# Designing a minibinder against a Microtetraspora DUF6461 protein

The target is a DUF6461 domain-containing protein from Microtetraspora, possibly shown here as a single domain.

Target sequence: MSSVTGVMVAHYDELLDELRQLDPYITEAMAWVVVRGRDVRLTVDDVVSRLGGDSGTISRRLPLPPSADPTAAAFEQRGDNVLIVASNTYGFSRPEVLAALTKDAQAWGFWWLVNNAHKLFYAADGHLVTTVQIPDFDGHLPCGGENPQALDSYLDGLRALAEEKCEDDEAGDYGVSYPDWPTALATVEAMTGVRLEASWFMQEQLCVSRVPRLS

Starting 66-residue minibinder: MEEMLEFFYNKFGFLKETLSPKQYEELKEYIKEIVKEVGSEPTDANYIEIFRKVLDLLKEKFRRRR

Structure prediction before any mutation:
């Protein structure tokens, strides 16, 4: 599953609308991350520990941090994947956090802040392998990291977005609304095979109130 | 006060990479004012309210692009 379709993008556009109806702040600072161990399955307890949290403090509760609670994160074990939702965008940009998180493991994610700071990322084996940013209007899709091309087979949606923005700008069609975050989230789904549903936020998940490496 | 400021300065420190030095210093001063307004006790309620106000600030004054 490497292609990003319009149906996938629409799913995440609807997801974000649903989340905004639950709480206007939840979509202003959010991170969605999937972690997968290479040879040994990682548990939620393992991932919480890698992030400096105390797995003994995990509690099952609704994962909606009250209006983007900056101290908390929510987790789910889904087969070989550990899913993370947090309002803490900074931690996932720190090399030391990604190194600890991806020891003998991989992580894919997208995080954003309401001022348009954001990053789609792939990290593995202690390294930030690839970063991708939402394209601006110059037709360029900014990629970085130690191997900027590692995600190329998954970027058809973001490249199409870059082309559309550039064509609209050259034609003088300003003020068009683009599905920036939904396209990035659909890309995470294409990379991982894991879909995020609005119902996830309406069910109890494994939550930790303090996650030091995400602070 | 210092614990709360340190938390939010760390949380938003990555914005040094996207804001001008002047904008970043302005952001830090606004955060300091918000902490004074809400309260500096390290309670969950204060962390959440300060964070919301900083998000509002970022939305109103530091939004980038269209």
């Amino acid at each position: 599953m490497s292609s990003v379709t319009g149906v996938m993008v629409a799913h995440y556009d609807e997801l974000l609308d649903e989340l905004r109806q639950l709480d206007p702040y939840i979509t202003e600072a959010m991170a969605w991350v999937v972690v997968r161990g290479r040879d040994v399955r990682l548990t939620v307890d393992d991932v919480v520990s890698r992030l400096g949290g105390d797995s003994g403090t995990i509690s099952r509760r609704l994962p909606l941090p009250p209006s983007a609670d900056p101290t908390a994160a929510a987790f789910e074990q889904r087969g070989d994947n550990v899913l993370i939702v947090a309002s803490n965008t900074y931690g996932f940009s720190r090399p030391e956090v990604l190194a600890a998180l991806t020891k003998d493991a991989q992580a894919w994610g997208f995080w954003w802040l309401v001022n348009n700071a954001h990053k789609l990322f792939y990290a593995a084996d202690g390294h930030l392998v690839t970063t991708v940013q939402i394209p601006d209007f110059d037709g360029h899709l900014p990629c970085g990291g130690e191997n900027p091309q590692a995600l190329d087979s998954y970027l058809d949606g973001l490249r199409a977005l870059a082309e559309e923005k550039c064509e609209d700008d050259e034609a003088g069609d300003y003020g068009v609304s683009y599905p920036d975050w939904p396209t990035a989230l659909a890309t995470v789904e294409a990379m991982t095979g894991v879909r995020l549903e609005a119902s996830w936020f309406m069910q109890e998940q494994l939550c930790v109130s303090r996650v030091p490496r995400l602070s | 006060m210092e614990e709360m400021l340190e938390f939010f300065y760390n949380k938003f420190g990555f914005l040094k990479e996207t804001l001008s030095p002047k904008q970043y210093e302005e952001l830090k001063e606004y955060i300091k004012e918000i902490v004074k307004e809400v309260g500096s006790e390290p309670t969950d309620a204060n962390y959440i309210e300060i964070f919301r106000k900083v998000l509002d600030l970022l939305k109103e004054k530091f939004r980038r692009r269209r």

The site includes the target's Y25, E28 and A29, its segments A68–T71 and S87–Y90, and the strands and loop from W111 to K119. The binder meets it mainly through helices 1 and 3.

All structures here are computed models, so every effect on binding is a prediction. Each mutant is compared with the parent sequence, the best design so far.

## 1. K11S and F51H

Problem: Binder K11 packs against and hydrogen-bonds to target P70 and N88, while binder F51 lies against A29, A68 and P70. What do K11S and F51H do?

Solution: Predicted binding is stronger, and the mutant becomes the parent sequence. S11 keeps the bond to target N88, H51 packs against P70 and S87, and binder Y47 now reaches P70. Smaller polar side chains may suit this partly polar surface, though neither mutation is tested alone.

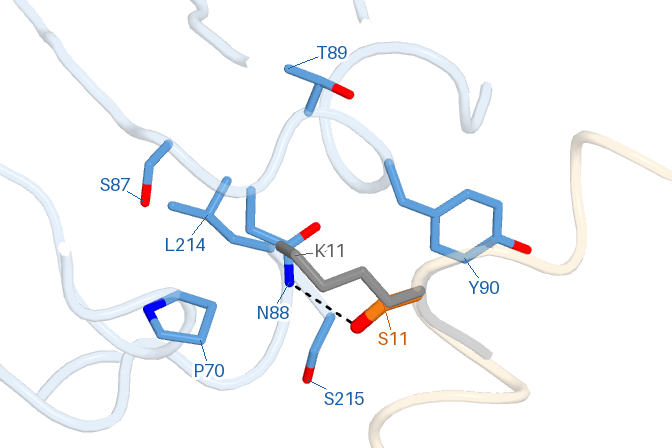
K11S near target P70 and N88, with the old side chain gray, the new one orange and target residues blue. The close-ups each come from a single predicted structure, whose polar contacts are dashed; the text goes by what most predictions agree on, which may be fewer bonds.

## 2. F14N and F62Y

Problem: Binder F14 rests on target Y90, W111, L113 and A117, and binder F62 grazes N115. How does a mutant with F14N and F62Y fare?

Solution: It ranks higher, and both mutations carry forward. N14 still packs against target Y90 and W111 and adds a hydrogen bond to T89, while Y62 only grazes N115. The new bond may outweigh the lost packing, including that of binder L58 on target L113.

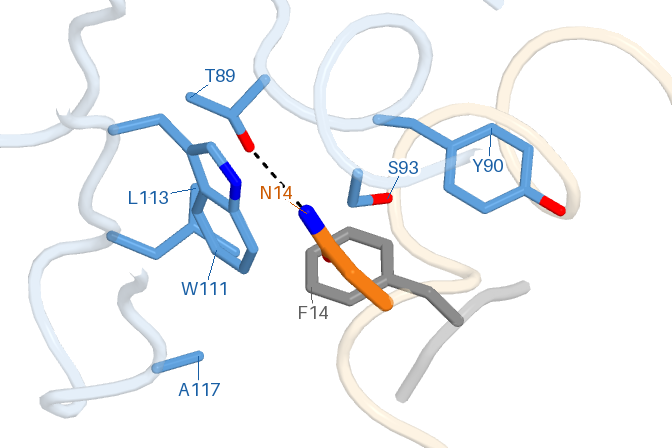
F14N among target T89, Y90, W111 and L113.

## 3. F7I and Y47L

Problem: Binder F7 packs against target P70, T71 and S215, and binder Y47 against P70, T71 and R210. What follows from F7I and Y47L?

Solution: The pair is expected to hurt, so the parent sequence stays. I7 keeps only target T71, and L47 shifts to D69. Binder R64 gains a bond to the target's N116 backbone, but that probably cannot replace aromatic rings covering P70.

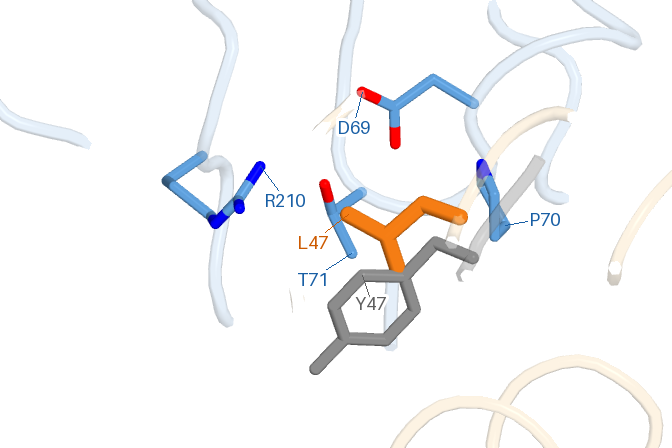
Y47L beside target D69, P70, T71 and R210.

## 4. E17V and D56S

Problem: Binder E17 forms a salt bridge with target K119. Binder D56 packs against and hydrogen-bonds to Y25, close to the like-charged E28. Do E17V and D56S help or hurt?

Solution: Predicted binding is weaker, and the mutant is dropped. V17 has no steady contact, and S56 only brushes target Y25. Any relief of charge repulsion seems too small to offset the lost interactions.

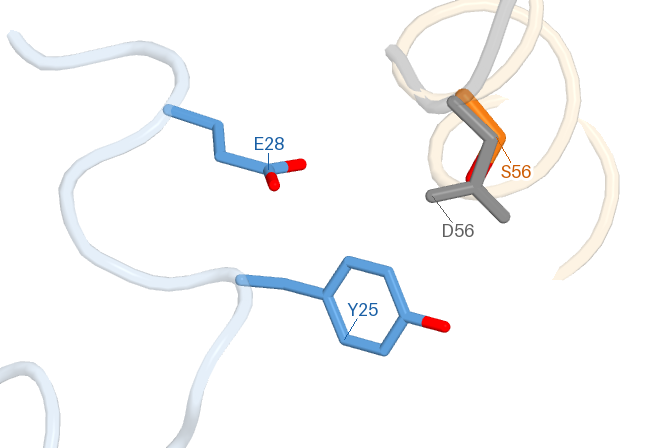
D56S near target Y25 and E28.

## 5. G13A and E17D

Problem: Binder G13 scarcely touches target Y90, and binder E17 pairs with K119. What is the effect of G13A and E17D?

Solution: The mutant ranks about level with the parent sequence, which is retained. A13 packs against target Y90, while the shorter D17 loses the salt bridge. Either the effects cancel or both are minor.

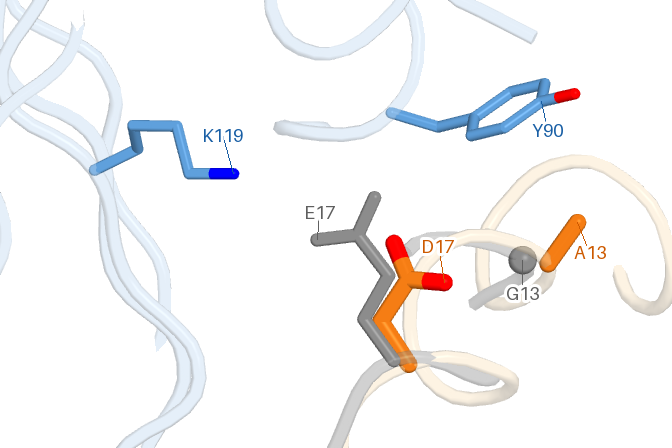
G13A and E17D with target Y90 and K119.

## 6. F7M and K59E

Problem: Binder F7 covers target P70, T71 and S215. Binder K59 makes a salt bridge with E28 and touches V114. Where do F7M and K59E leave the design?

Solution: Predicted binding is much weaker, and neither is kept. M7 retains the same partners, but E59 puts a negative charge beside target E28. Turning attraction into repulsion is a likely cause, although the binder's P42 also loses its backbone bond to R210, and its Y47 leaves P70.

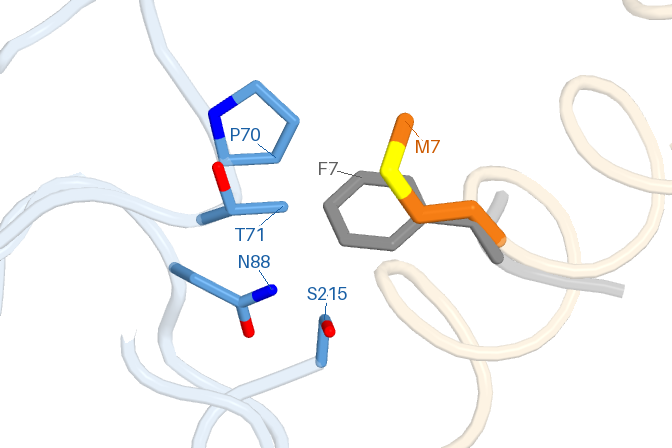
F7M against target P70, T71 and S215.

## 7. F7I and S11T

Problem: Binder S11 hydrogen-bonds to target N88, a helical turn from where binder F7 meets P70, T71 and S215. How do F7I and S11T compare?

Solution: This mutant ranks far lower and is discarded. I7 touches only target T71, while T11 keeps N88 and adds packing on P70. Binder Y47 moves from P70 toward D69, and binder P42 loses R210. Two beta-branched residues, which helices tend to disfavor, may disturb the fit.

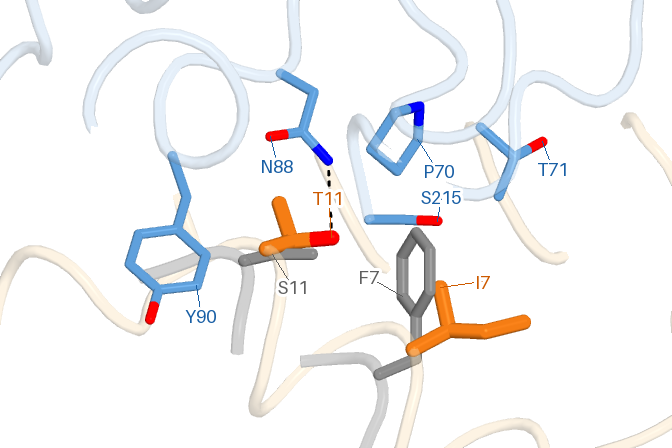
F7I and S11T near target P70, T71 and N88.

## 8. L55P and R64K

Problem: Binder L55, in helix 3, packs against target Y25 and A29. Binder R64, in a loop, skims N115 and N116. What happens with L55P and R64K?

Solution: The pair is expected to hurt badly, and the parent sequence stands. No reliable pose emerges, so new contacts cannot be read. Proline lacks the backbone NH that a helix needs, making L55P a likelier cause than the conservative R64K.

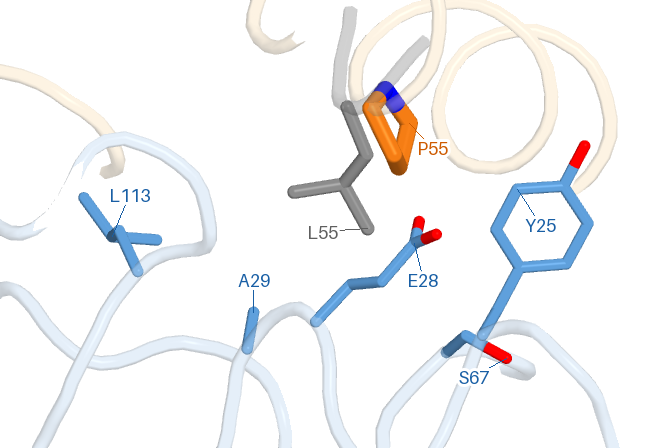
L55P near target Y25 and A29, with the mutant laid onto the parent's pose.

## 9. F7I and L15Q

Problem: Binder F7 sits on target P70, T71 and S215, and binder L15 on L113. What comes of F7I with L15Q?

Solution: Predicted binding is weaker, so both are set aside. Q15 trades target L113 for a hydrogen bond to N115, while I7 makes only glancing contacts. Binder P42, D44 and Y47 all lose target R210, which probably outweighs scattered gains elsewhere. F7I recurs in lower-ranking mutants, making it the stronger suspect.

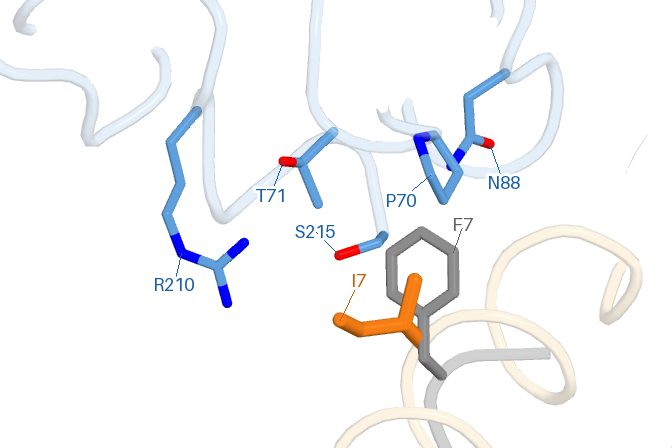
F7I near target P70, R210 and S215.

## 10. T43Q and R64H

Problem: In the binder's loops, T43 grazes target R210, and R64 grazes N115 and N116. Do T43Q and R64H matter?

Solution: Predicted binding is essentially unchanged, and the parent sequence stays. Q43 remains marginal, H64 packs against target N116, and binder N14 gains a bond to the T89 backbone. These peripheral positions seem to contribute little.

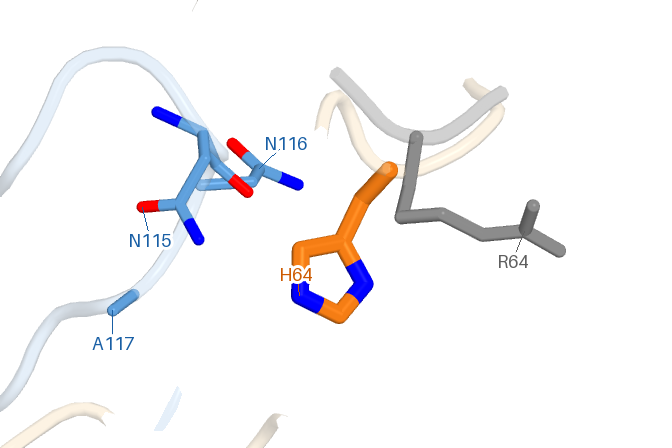
R64H beside target N115 and N116.

## 11. L19I and R63N

Problem: Binder loop residues L19 and R63 lightly touch target N115, and R63 also brushes V114. How do L19I and R63N rank?

Solution: They rank about the same and are not adopted. Both new residues remain at the fringe, which probably explains the tie. Binder N14 again bonds to the target's T89 backbone without evident benefit.

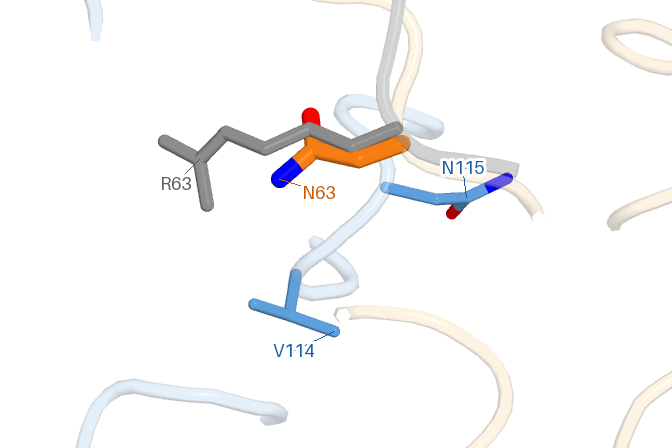
R63N near target V114 and N115.

## 12. T18F and Y62N

Problem: Binder T18 packs against target A117, and binder Y62 just reaches N115. What do T18F and Y62N change?

Solution: They are expected to make little difference, so the parent sequence remains. F18 still packs against target A117. N62 bonds to the V114 backbone and packs against N115, and binder N14 bonds to the T89 backbone. The contacts do not explain why these gains bring no advantage.

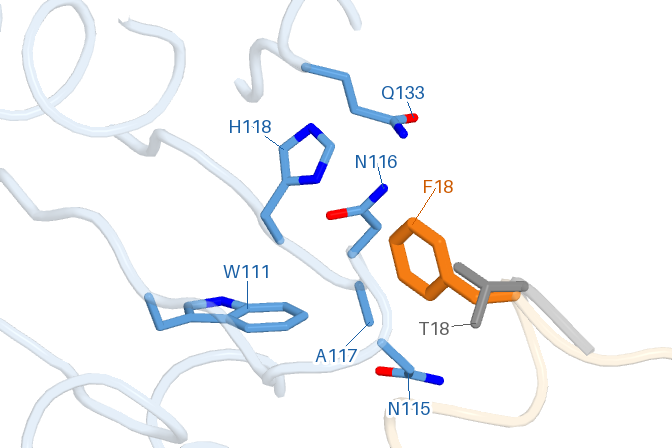
T18F near target N115, N116 and A117.

## 13. G13K and L15Q

Problem: Binder G13 hardly meets target Y90, while binder L15 packs against L113. What results from G13K and L15Q?

Solution: The pair is expected to help, and this mutant becomes the parent sequence. K13 packs against target Y90, and Q15 bonds to N115, this time keeping L113. Binder S11 and the F7 backbone bond to target S215, and binder N14 to the T89 backbone. Helix 1 may be better seated, and lysine also favors a helix more than glycine does. Q15's earlier showing with F7I suggests that context matters.

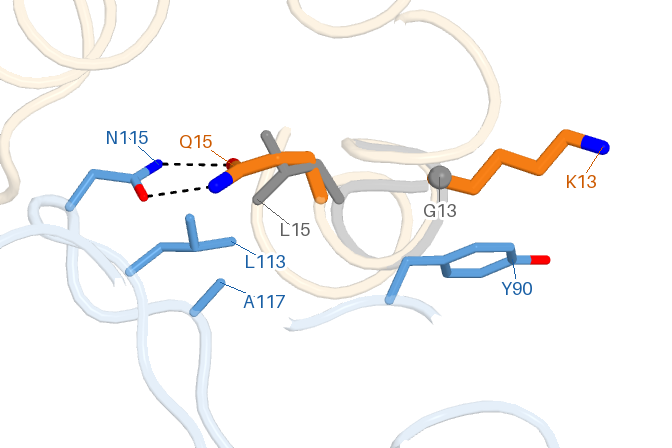
G13K and L15Q with target Y90, L113 and N115.

## 14. F7H and R64V

Problem: Binder F7 packs against target P70, T71 and S215, with a backbone bond to S215. Binder R64 skims N115. How do F7H and R64V fare?

Solution: Predicted binding is far weaker, and the mutant is dropped. H7 keeps target T71 and bonds to S215 but leaves P70, while V64 packs against N115 and N116. Binder S11, N14 and P42 lose bonds to target S215, the T89 backbone and R210, respectively. The smaller, more polar ring may anchor helix 1 poorly.

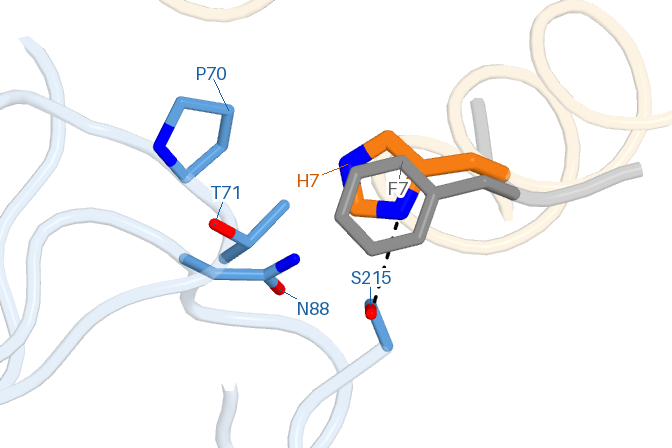
F7H near target P70, T71 and S215.

## 15. F8Y and K13E

Problem: Binder F8 lies against target P70, and binder K13 against Y90. What is the effect of F8Y and K13E?

Solution: The mutant ranks lower, leaving the parent sequence in place. Y8 keeps target P70, and E13 both packs against and bonds to Y90. However, binder F7 and S11 lose their bonds to S215, and binder N14 slips off Y90. Helix 1 may have shifted, but either mutation could be responsible.

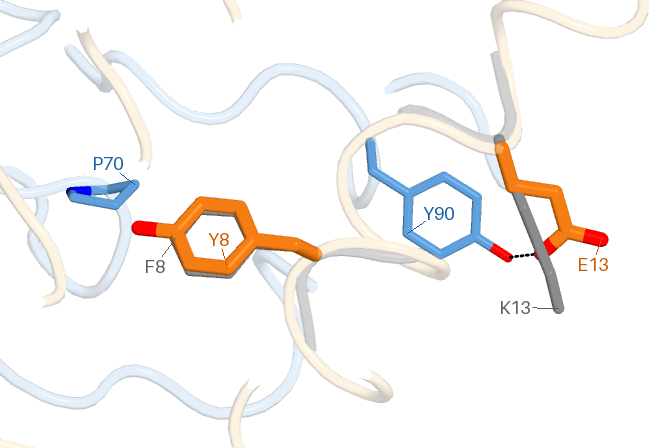
F8Y and K13E with target P70 and Y90.

## 16. E17H and R52V

Problem: Binder E17 pairs with target K119, and binder R52 packs against Y25. What do E17H and R52V do?

Solution: They are expected to hurt greatly and are not kept. The binder adopts a different pose, with H17 contacting target H118, Q133, I134 and K165, and V52 lacking a steady partner. Since E17D loses the salt bridge in a mutant that ties, losing R52's packing or introducing histidine may matter more.

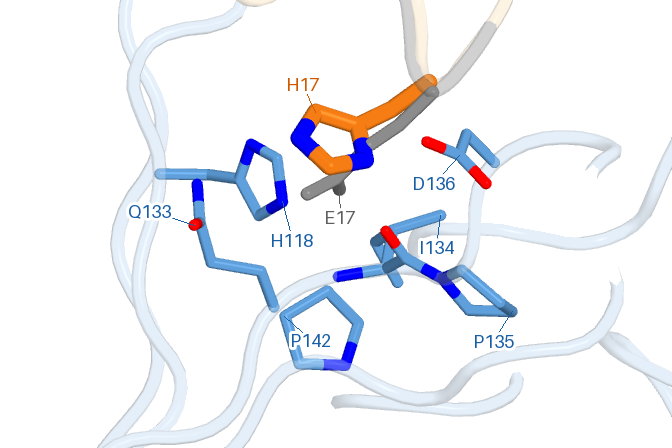
E17H near target H118, Q133 and I134, with the parent laid onto the new pose.

## What this target wants

The best design is mutant 13, carrying K11S, G13K, F14N, L15Q, F51H and F62Y. It ranks far higher than the start, and its interface is confidently modeled.

Final sequence: MEEMLEFFYNSFKNQKETLSPKQYEELKEYIKEIVKEVGSEPTDANYIEIHRKVLDLLKEKYRRRR

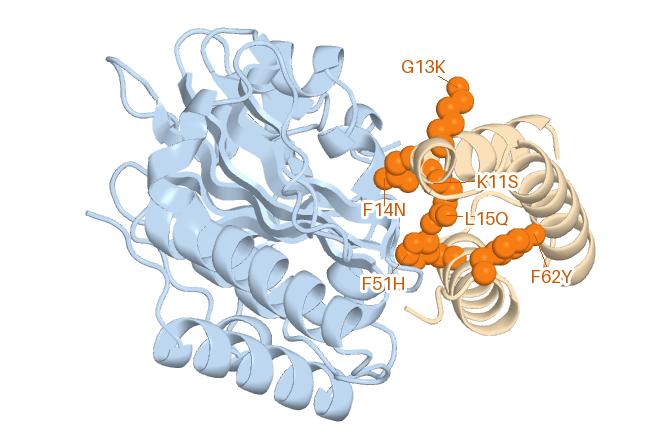
The final complex, with the target pale blue, the binder pale orange and side chains that differ from the start as orange spheres.

The predictions favor aromatic cover over target P70 from binder F7, F8, Y47 and H51. Every mutant replacing F7 ranks lower, though each carries a second mutation.

Along binder helix 1, they favor polar side chains with nearby partners: small S11 for target N88 and S215, N14 for T89, and Q15 for N115, with K13 packing against Y90.

On binder helix 3, they favor keeping R52, hydrophobic L55 and hydrogen-bonding D56 around target Y25, and positive K59 opposite E28. Contacts from binder P42, D44 and Y47 to target R210 also seem worth preserving. Binder positions 18, 19, 43 and 62–64 appear more tolerant.

The predictions argue against proline within helix 3, a negative charge at binder position 59, and giving up established packing merely to add a hydrogen bond.